Biochemist: Which surface of the target does this nanobody cover?

Structural biologist: A patch of helix, strand and loop on an ester cyclase from Caldilineaceae. All structures and effects here are computed, not measured by experiment.

Biochemist: The target sequence is: MSIERTRTVMNRYWSADHGDVSMLADDVVFTLMPTGQESHGPEAVLNTLNEFYRAAFDAGVEPRMTIFDDGHAVFEGTFVGRHVGEFAGIPATGKTVHVPICIIYDVEDEQIKRARVYFELPVLMQQLTATTLPV

The starting nanobody is: QVQLVESGGGLVQAGGSLRLSCAASGFTRRPFKMYWYRQAPGKEREWVAAIFVSTGVAEYADSVKGRFTISRDNAKNTVYLQMNSLKPEDTAVYYCYVYSKGDYWGQGTQVTVSA

This is the structural model for those sequences.
Amino acid sequence: MSIERTRTVMNRYWSADHGDVSMLADDVVFTLMPTGQESHGPEAVLNTLNEFYRAAFDAGVEPRMTIFDDGHAVFEGTFVGRHVGEFAGIPATGKTVHVPICIIYDVEDEQIKRARVYFELPVLMQQLTATTLPV
Amino acid sequence: QVQLVESGGGLVQAGGSLRLSCAASGFTRRPFKMYWYRQAPGKEREWVAAIFVSTGVAEYADSVKGRFTISRDNAKNTVYLQMNSLKPEDTAVYYCYVYSKGDYWGQGTQVTVSA
Repeated sequence: MSIERTRTVMNRYWSADHGDVSMLADDVVFTLMPTGQESHGPEAVLNTLNEFYRAAFDAGVEPRMTIFDDGHAVFEGTFVGRHVGEFAGIPATGKTVHVPICIIYDVEDEQIKRARVYFELPVLMQQLTATTLPV
Repeated sequence: QVQLVESGGGLVQAGGSLRLSCAASGFTRRPFKMYWYRQAPGKEREWVAAIFVSTGVAEYADSVKGRFTISRDNAKNTVYLQMNSLKPEDTAVYYCYVYSKGDYWGQGTQVTVSA
């Protein structure tokens, strides 16, 4: 996979609304690295993405950087969302969270084969559960 | 229906400058990224620059870093490519591109850089 072909696949995937799974391999695996949770296949990946971006949070991503190599890509940005549904046993709080994320993608045969999603789970949980303290 | 219309191409001497514009319309949602590509005669279309619409962060191909600047005016839904220190190797048709539930390309604008 050339850098250019990798870029084309990833730019199409990232440019789609979070519900487009057409660029995912049939045997794709997304891993939430803080918990080790794996989503296998495009349907499971879509369900996980909908949980974060629509069901538990009404959310989007503020991009910071992308990096491409032959068959690999990195997306760095900030997950920004309002907590509108149950997440990790916590009922909706209405709080807005800002959580840095970094996602590493493996691309093979013009399709996304794997993604490893990194974020600091304690940062997310702190924003959902803590009272903001003045300095 | 997304429509992209490029303008600002022309003939310029090496070392000169041009500013390309891409007016975008018909989006139902703000696109994630907007892109400039170019295609020289006898070559495949190649990526030149991109801009994240939400943050304004820009990315460039190595061949144009330091010479080209991509920017966006959100109020006008217009993306610009400021091209400085132009070289004959920059001669190409320049295309604006976005993916939004499909690929959308502008018609292209010719840039010709004479020695």

How should I read the trials?

Structural biologist: Mutations are always in the nanobody, and each trial is compared with the parent, the best design so far. Numbering runs sequentially along each chain, without an antibody scheme.

Biochemist: What does S54G do in CDR2?

Structural biologist: Ser54 only grazes the target's Pro63. Predicted affinity falls with glycine, and the variant has no reliable placement. Glycine may make the loop too flexible.

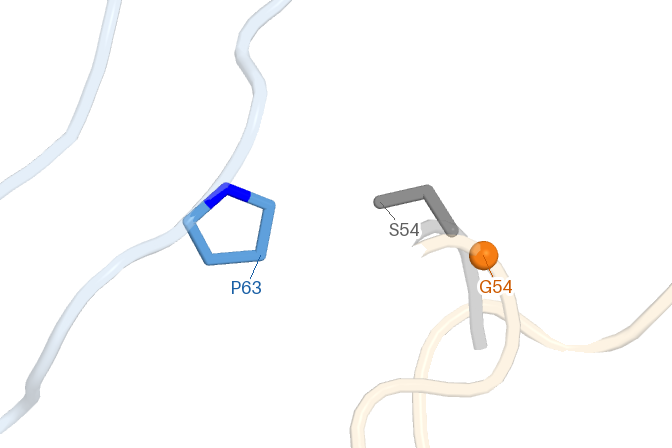
S54G beside target Pro63, with the old side chain gray, the new one orange and target residues blue. Each close-up shows one of several predicted models, with close polar atoms joined by dashes; the description keeps to bonds found in a majority of the models.

Biochemist: And F52L, in the same loop?

Structural biologist: Phe52 rests against the target's Pro63 and Thr66. The variant ranks far lower, and its binding geometry is uncertain. Leucine is still hydrophobic, but probably cannot cover this strand as a flat ring does.

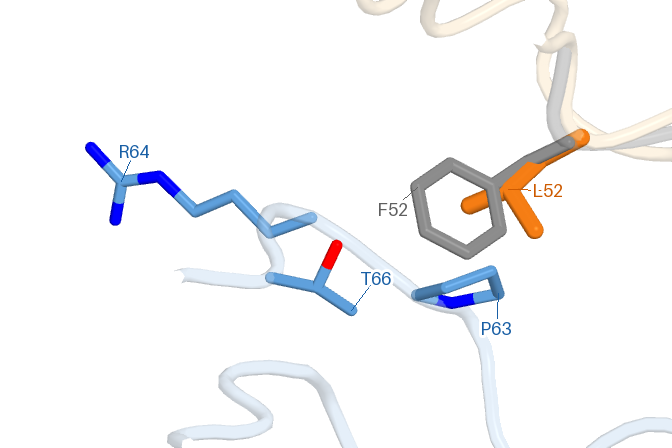
F52L laid onto the parent's pose, near target Pro63, Arg64 and Thr66.

Biochemist: What about F32M in CDR1?

Structural biologist: Phe32 lies between the target's helix and strands, touching Trp14, Ser15, Pro63 and Phe75. Methionine is predicted to destabilize the complex. No dependable pose emerges, but a flexible chain may fill this largely nonpolar site less well than a rigid ring.

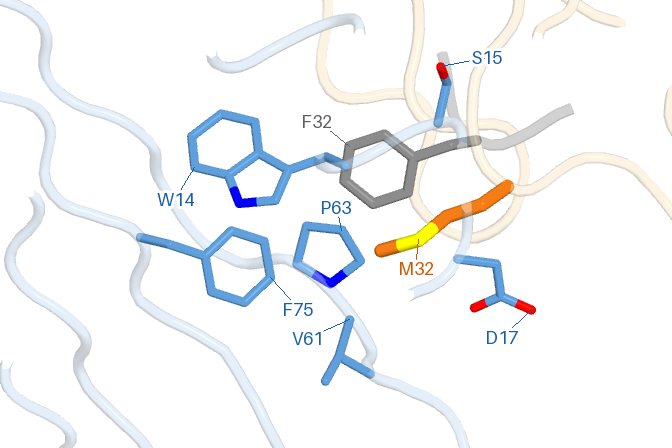
F32M among target Trp14, Ser15, Pro63 and Phe75.

Biochemist: And F32W?

Structural biologist: It replaces the same ring between helix and strands, and predicted affinity rises. Trp32 keeps those contacts and adds the target's Val61, so the larger indole probably fills the site more completely. F32W is carried forward.

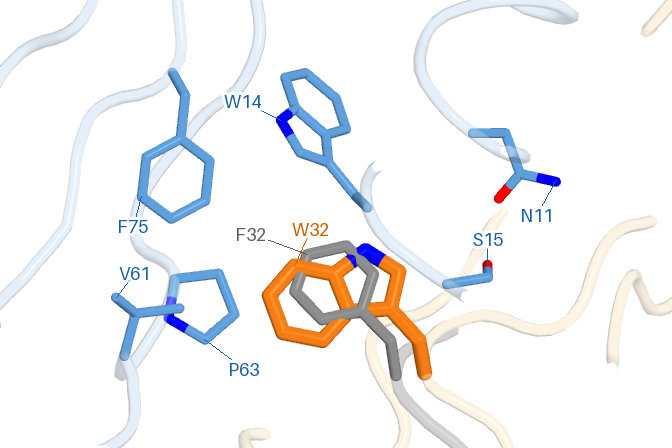
F32W among target Trp14, Ser15, Val61, Pro63 and Phe75.

Biochemist: How does Y35H+F52M+V57Y fare?

Structural biologist: Tyr35 packs against and hydrogen-bonds to target Asn11, Phe52 sits on target Pro63, and Val57 brushes target Pro63 and Arg64. The combination ranks far lower and cannot be placed reliably. Losing the Phe52 ring may contribute, but the mutations cannot be separated.

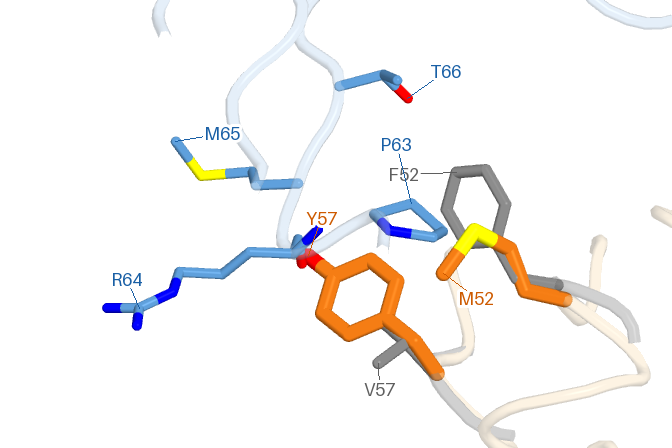
F52M+V57Y laid onto the parent's pose, along target Pro63 to Thr66.

Biochemist: What happens with W32Y?

Structural biologist: Trp32 touches the target's Trp14, Ser15, Val61, Pro63 and Phe75. Predicted affinity falls sharply, leaving the pose unresolved. Being aromatic seems insufficient: tyrosine is smaller and may push a hydroxyl into nonpolar surroundings.

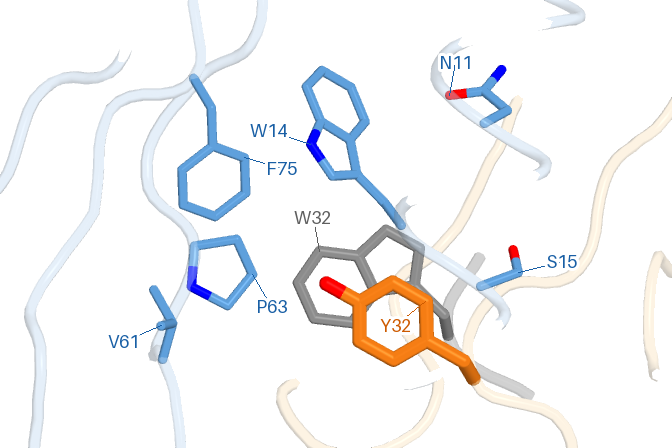
W32Y among target Trp14, Val61, Pro63 and Phe75.

Biochemist: And F52L, now with Trp32 present?

Structural biologist: Phe52 leans on target Pro63 in this parent. Leucine again ranks far lower, without a trustworthy pose. Aromatic faces stack well against proline, which may explain the result in both backgrounds.

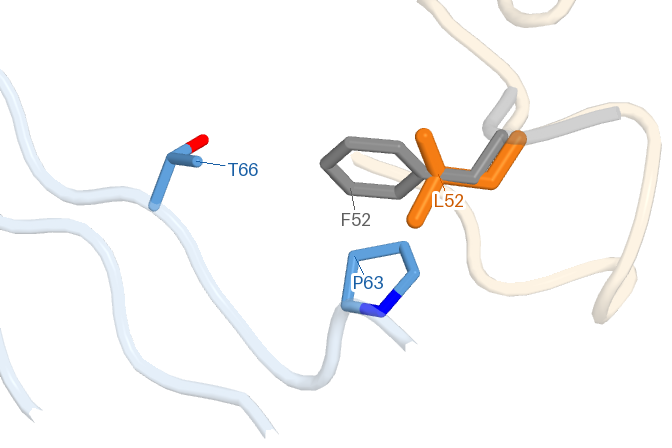
F52L laid onto the parent's pose, by target Pro63 and Thr66.

Biochemist: What does S54T do?

Structural biologist: Ser54 still just reaches target Pro63. Threonine ranks lower, and its contacts are uncertain. Since glycine also loses, the loop may prefer a small, unbranched side chain, though so faint a contact explains little.

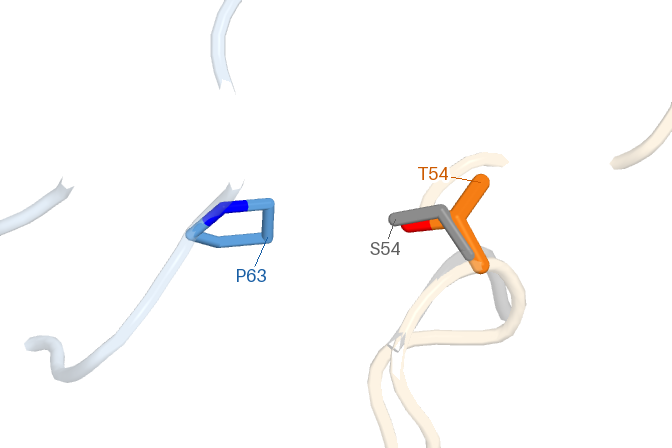
S54T next to target Pro63.

Biochemist: And its neighbour, T55N?

Structural biologist: Thr55 lies against target Pro63. Predicted affinity rises markedly, and T55N joins the parent. Asn55 keeps the packing and hydrogen-bonds to that proline's backbone. Its amide may suit the strand's geometry better, although threonine makes such a bond in the starting model, so the bond alone is an incomplete explanation.

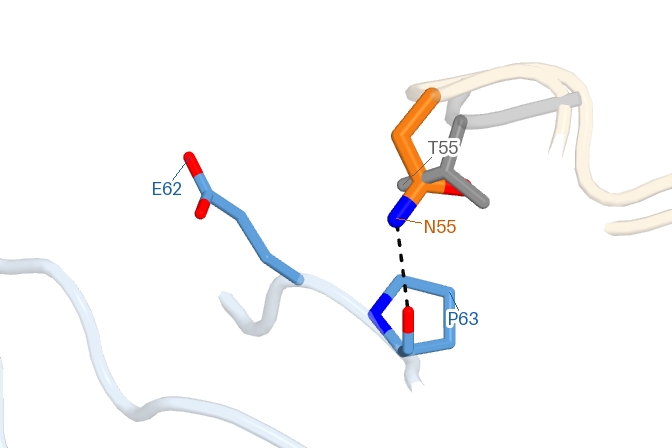
T55N beside target Glu62 and Pro63.

Biochemist: How about Y35R?

Structural biologist: Tyr35 has its packing and hydrogen bond with target Asn11. Arginine is predicted to destabilize the complex greatly, and no clear pose results. Its positive charge may be unwelcome near the target helix bearing Arg7 and Arg12.

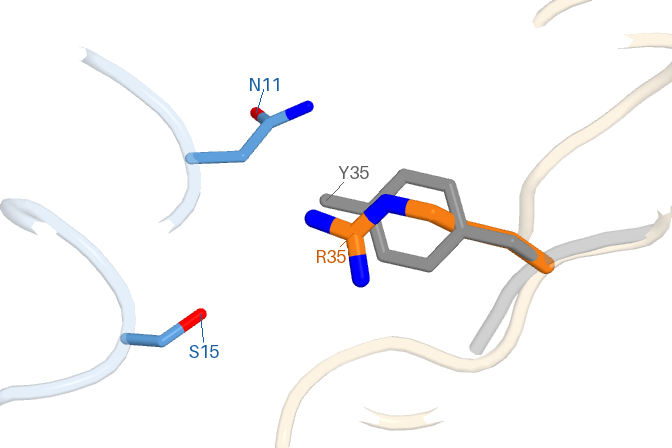
Y35R laid onto the parent's pose, near target Asn11 and Ser15.

Biochemist: And Y35S?

Structural biologist: This removes the same tyrosine from target Asn11. Predicted affinity is essentially unchanged, and the parent stays. Ser35 makes no persistent contact, suggesting that the tyrosine's interactions are dispensable and that arginine brings a problem of its own.

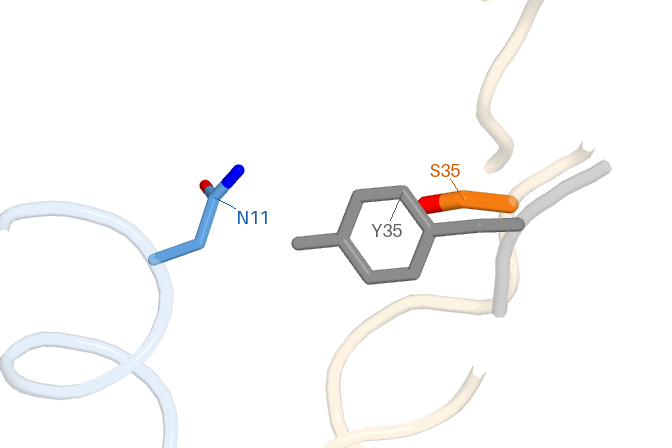
Y35S near target Asn11.

Biochemist: In CDR3, what does Y99E do?

Structural biologist: Tyr99 lies along the target's helix, on Arg12 and Ser15. The variant ranks far lower. Glu99 still packs against Arg12 and forms a salt bridge with it, but loses Ser15. An ion pair apparently cannot replace the ring's broad surface.

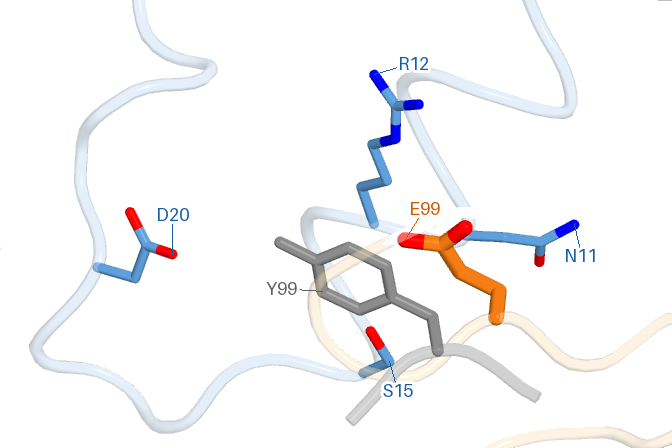
Y99E near target Arg12, Ser15 and Asp20.

Biochemist: What about D103W?

Structural biologist: Asp103 forms a salt bridge with target Arg12. With tryptophan, predicted affinity falls steeply and the nanobody's placement is uncertain. Losing the charge pair is a likely cause, though added bulk could also matter.

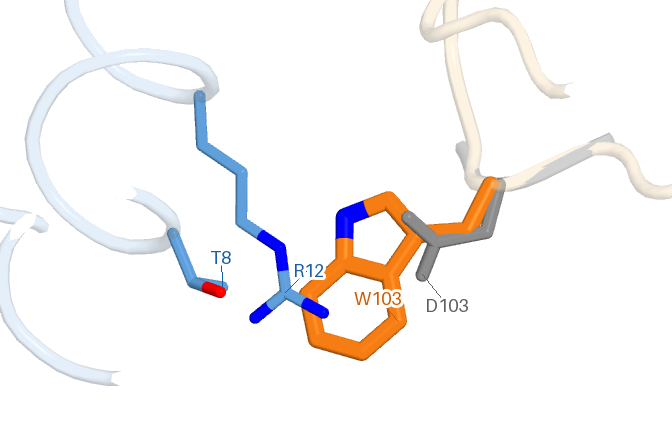
D103W laid onto the parent's pose, by target Thr8 and Arg12.

Biochemist: And Y99H?

Structural biologist: Tyr99 covers target Arg12 and Ser15. Histidine ranks far lower, with no pose firm enough to interpret. Its smaller, more polar ring may cover the helix poorly.

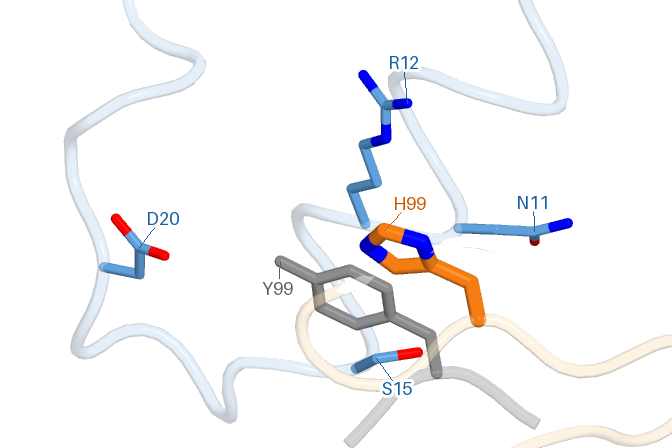
Y99H near target Arg12, Ser15 and Asp20.

Biochemist: How does W32F+Y35H+Y99F compare?

Structural biologist: Here Trp32 touches target Trp14, Ser15, Val61 and Phe75, Tyr35 bonds to target Asn11, and Tyr99 meets target Arg12 and Ser15. Together the mutations are predicted to destabilize the complex severely. Phe32 retains only Trp14 and Ser15, His35 skims Asn11, and Phe99 keeps both partners. Reduced packing at nanobody position 32 fits the earlier trials, but no single mutation can be blamed.

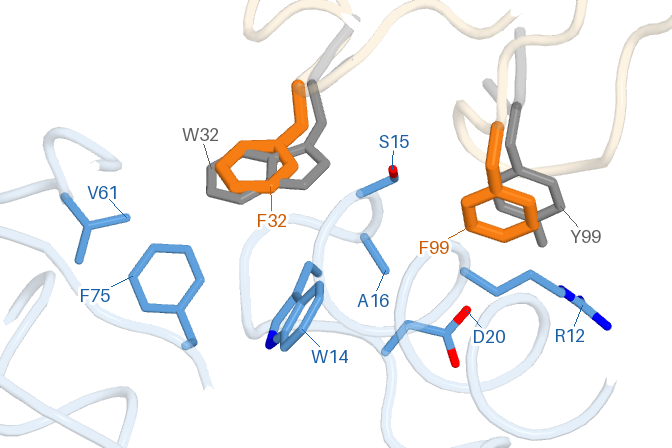
W32F+Y99F with target Arg12, Trp14, Ser15, Val61 and Phe75.

Biochemist: What does Y99W give?

Structural biologist: It replaces the tyrosine on target Arg12 and Ser15, and predicted affinity falls. Trp99 keeps both and adds target Ala16, so the contacts do not explain the loss. Tyrosine's shape or hydroxyl may simply fit better.

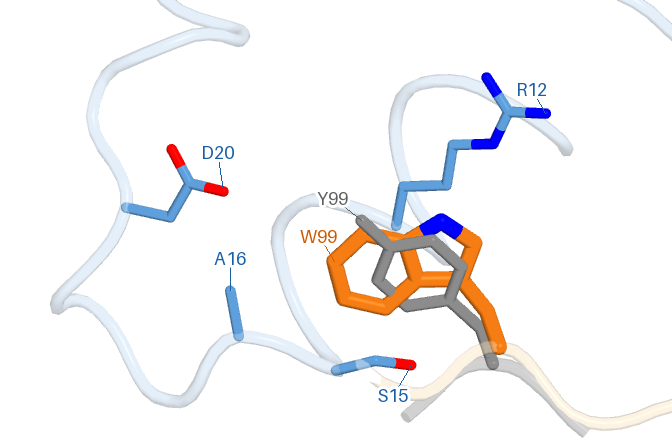
Y99W beside target Arg12, Ser15, Ala16 and Asp20.

Biochemist: And K33A+Y35N+S100Y?

Structural biologist: Lys33 grazes target Asn11 and Thr66, Tyr35 packs against and bonds to Asn11, and Ser100 has no lasting contact. The combination ranks higher and becomes the parent. Ala33 and Asn35 only brush Asn11, and Tyr100 finds no consistent partner. Elsewhere, nanobody Ser54 gains a hydrogen bond to target Glu62, while Asn55 loses its packing against target Pro63. The benefit may be indirect, through a shift in seating, and cannot be assigned to one mutation.

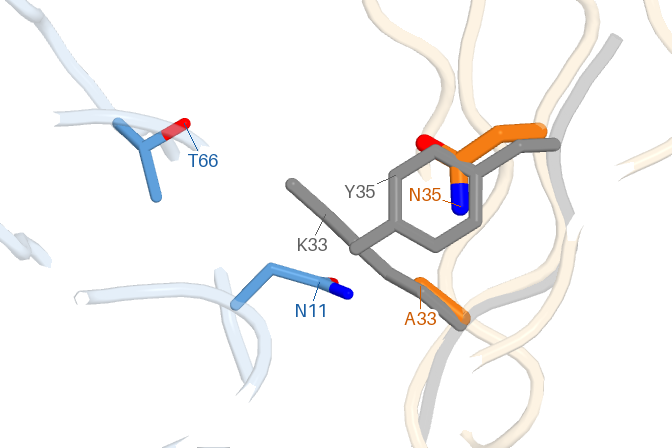
K33A+Y35N near target Asn11 and Thr66.

Biochemist: What does Y99H do in this parent?

Structural biologist: Tyr99 still rests on target Arg12 and Ser15. Predicted affinity again falls sharply. This time His99 is modelled touching both, so the partners alone do not explain it; the smaller ring may pack less effectively.

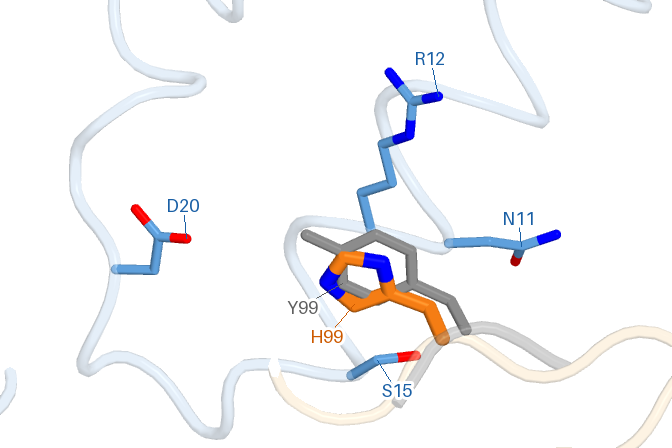
Y99H with target Asn11, Arg12, Ser15 and Asp20.

Biochemist: Which design is best overall?

Structural biologist: The one carrying F32W+K33A+Y35N+T55N+S100Y. It ranks far higher than the start, and its interface is predicted with confidence.

Its sequence is: QVQLVESGGGLVQAGGSLRLSCAASGFTRRPWAMNWYRQAPGKEREWVAAIFVSNGVAEYADSVKGRFTISRDNAKNTVYLQMNSLKPEDTAVYYCYVYYKGDYWGQGTQVTVSA

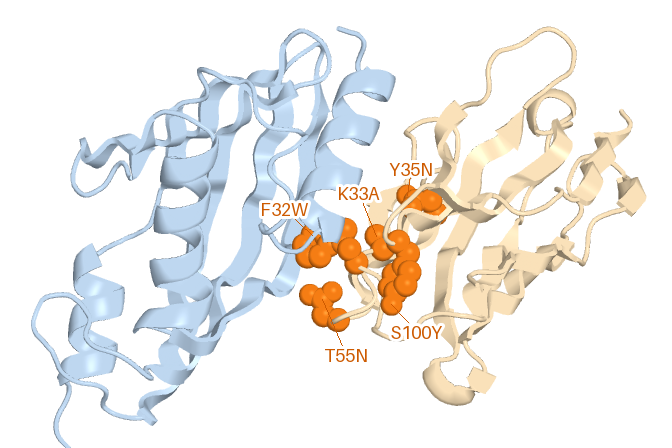
The whole final complex, with the target pale blue, the nanobody pale orange and side chains that differ from the start as orange spheres.

Biochemist: So what does this target want from a binder?

Structural biologist: The predictions favor a particular aromatic at each main packing site: nanobody Trp32 among target Trp14, Ser15, Val61, Pro63 and Phe75; Phe52 on target Pro63; and Tyr99 across target Arg12 and Ser15.

Around these, they favor polar partners: nanobody Asn55 for the backbone of target Pro63, Ser54 for target Glu62, and Asp103 for the charge of target Arg12. Nanobody Trp47 also rests on target Arg7, and Glu59 hydrogen-bonds to target Thr66, though no trial tests either.

In the nanobody, position 35 tolerates a small polar residue, but arginine there is disfavored. The predictions also argue against methionine or tyrosine at 32, leucine at 52, glycine or threonine at 54, and trading the acid at 103 for tryptophan. At 99, avoid glutamate, histidine and tryptophan: neither a new salt bridge nor an extra contact makes up for losing the tyrosine.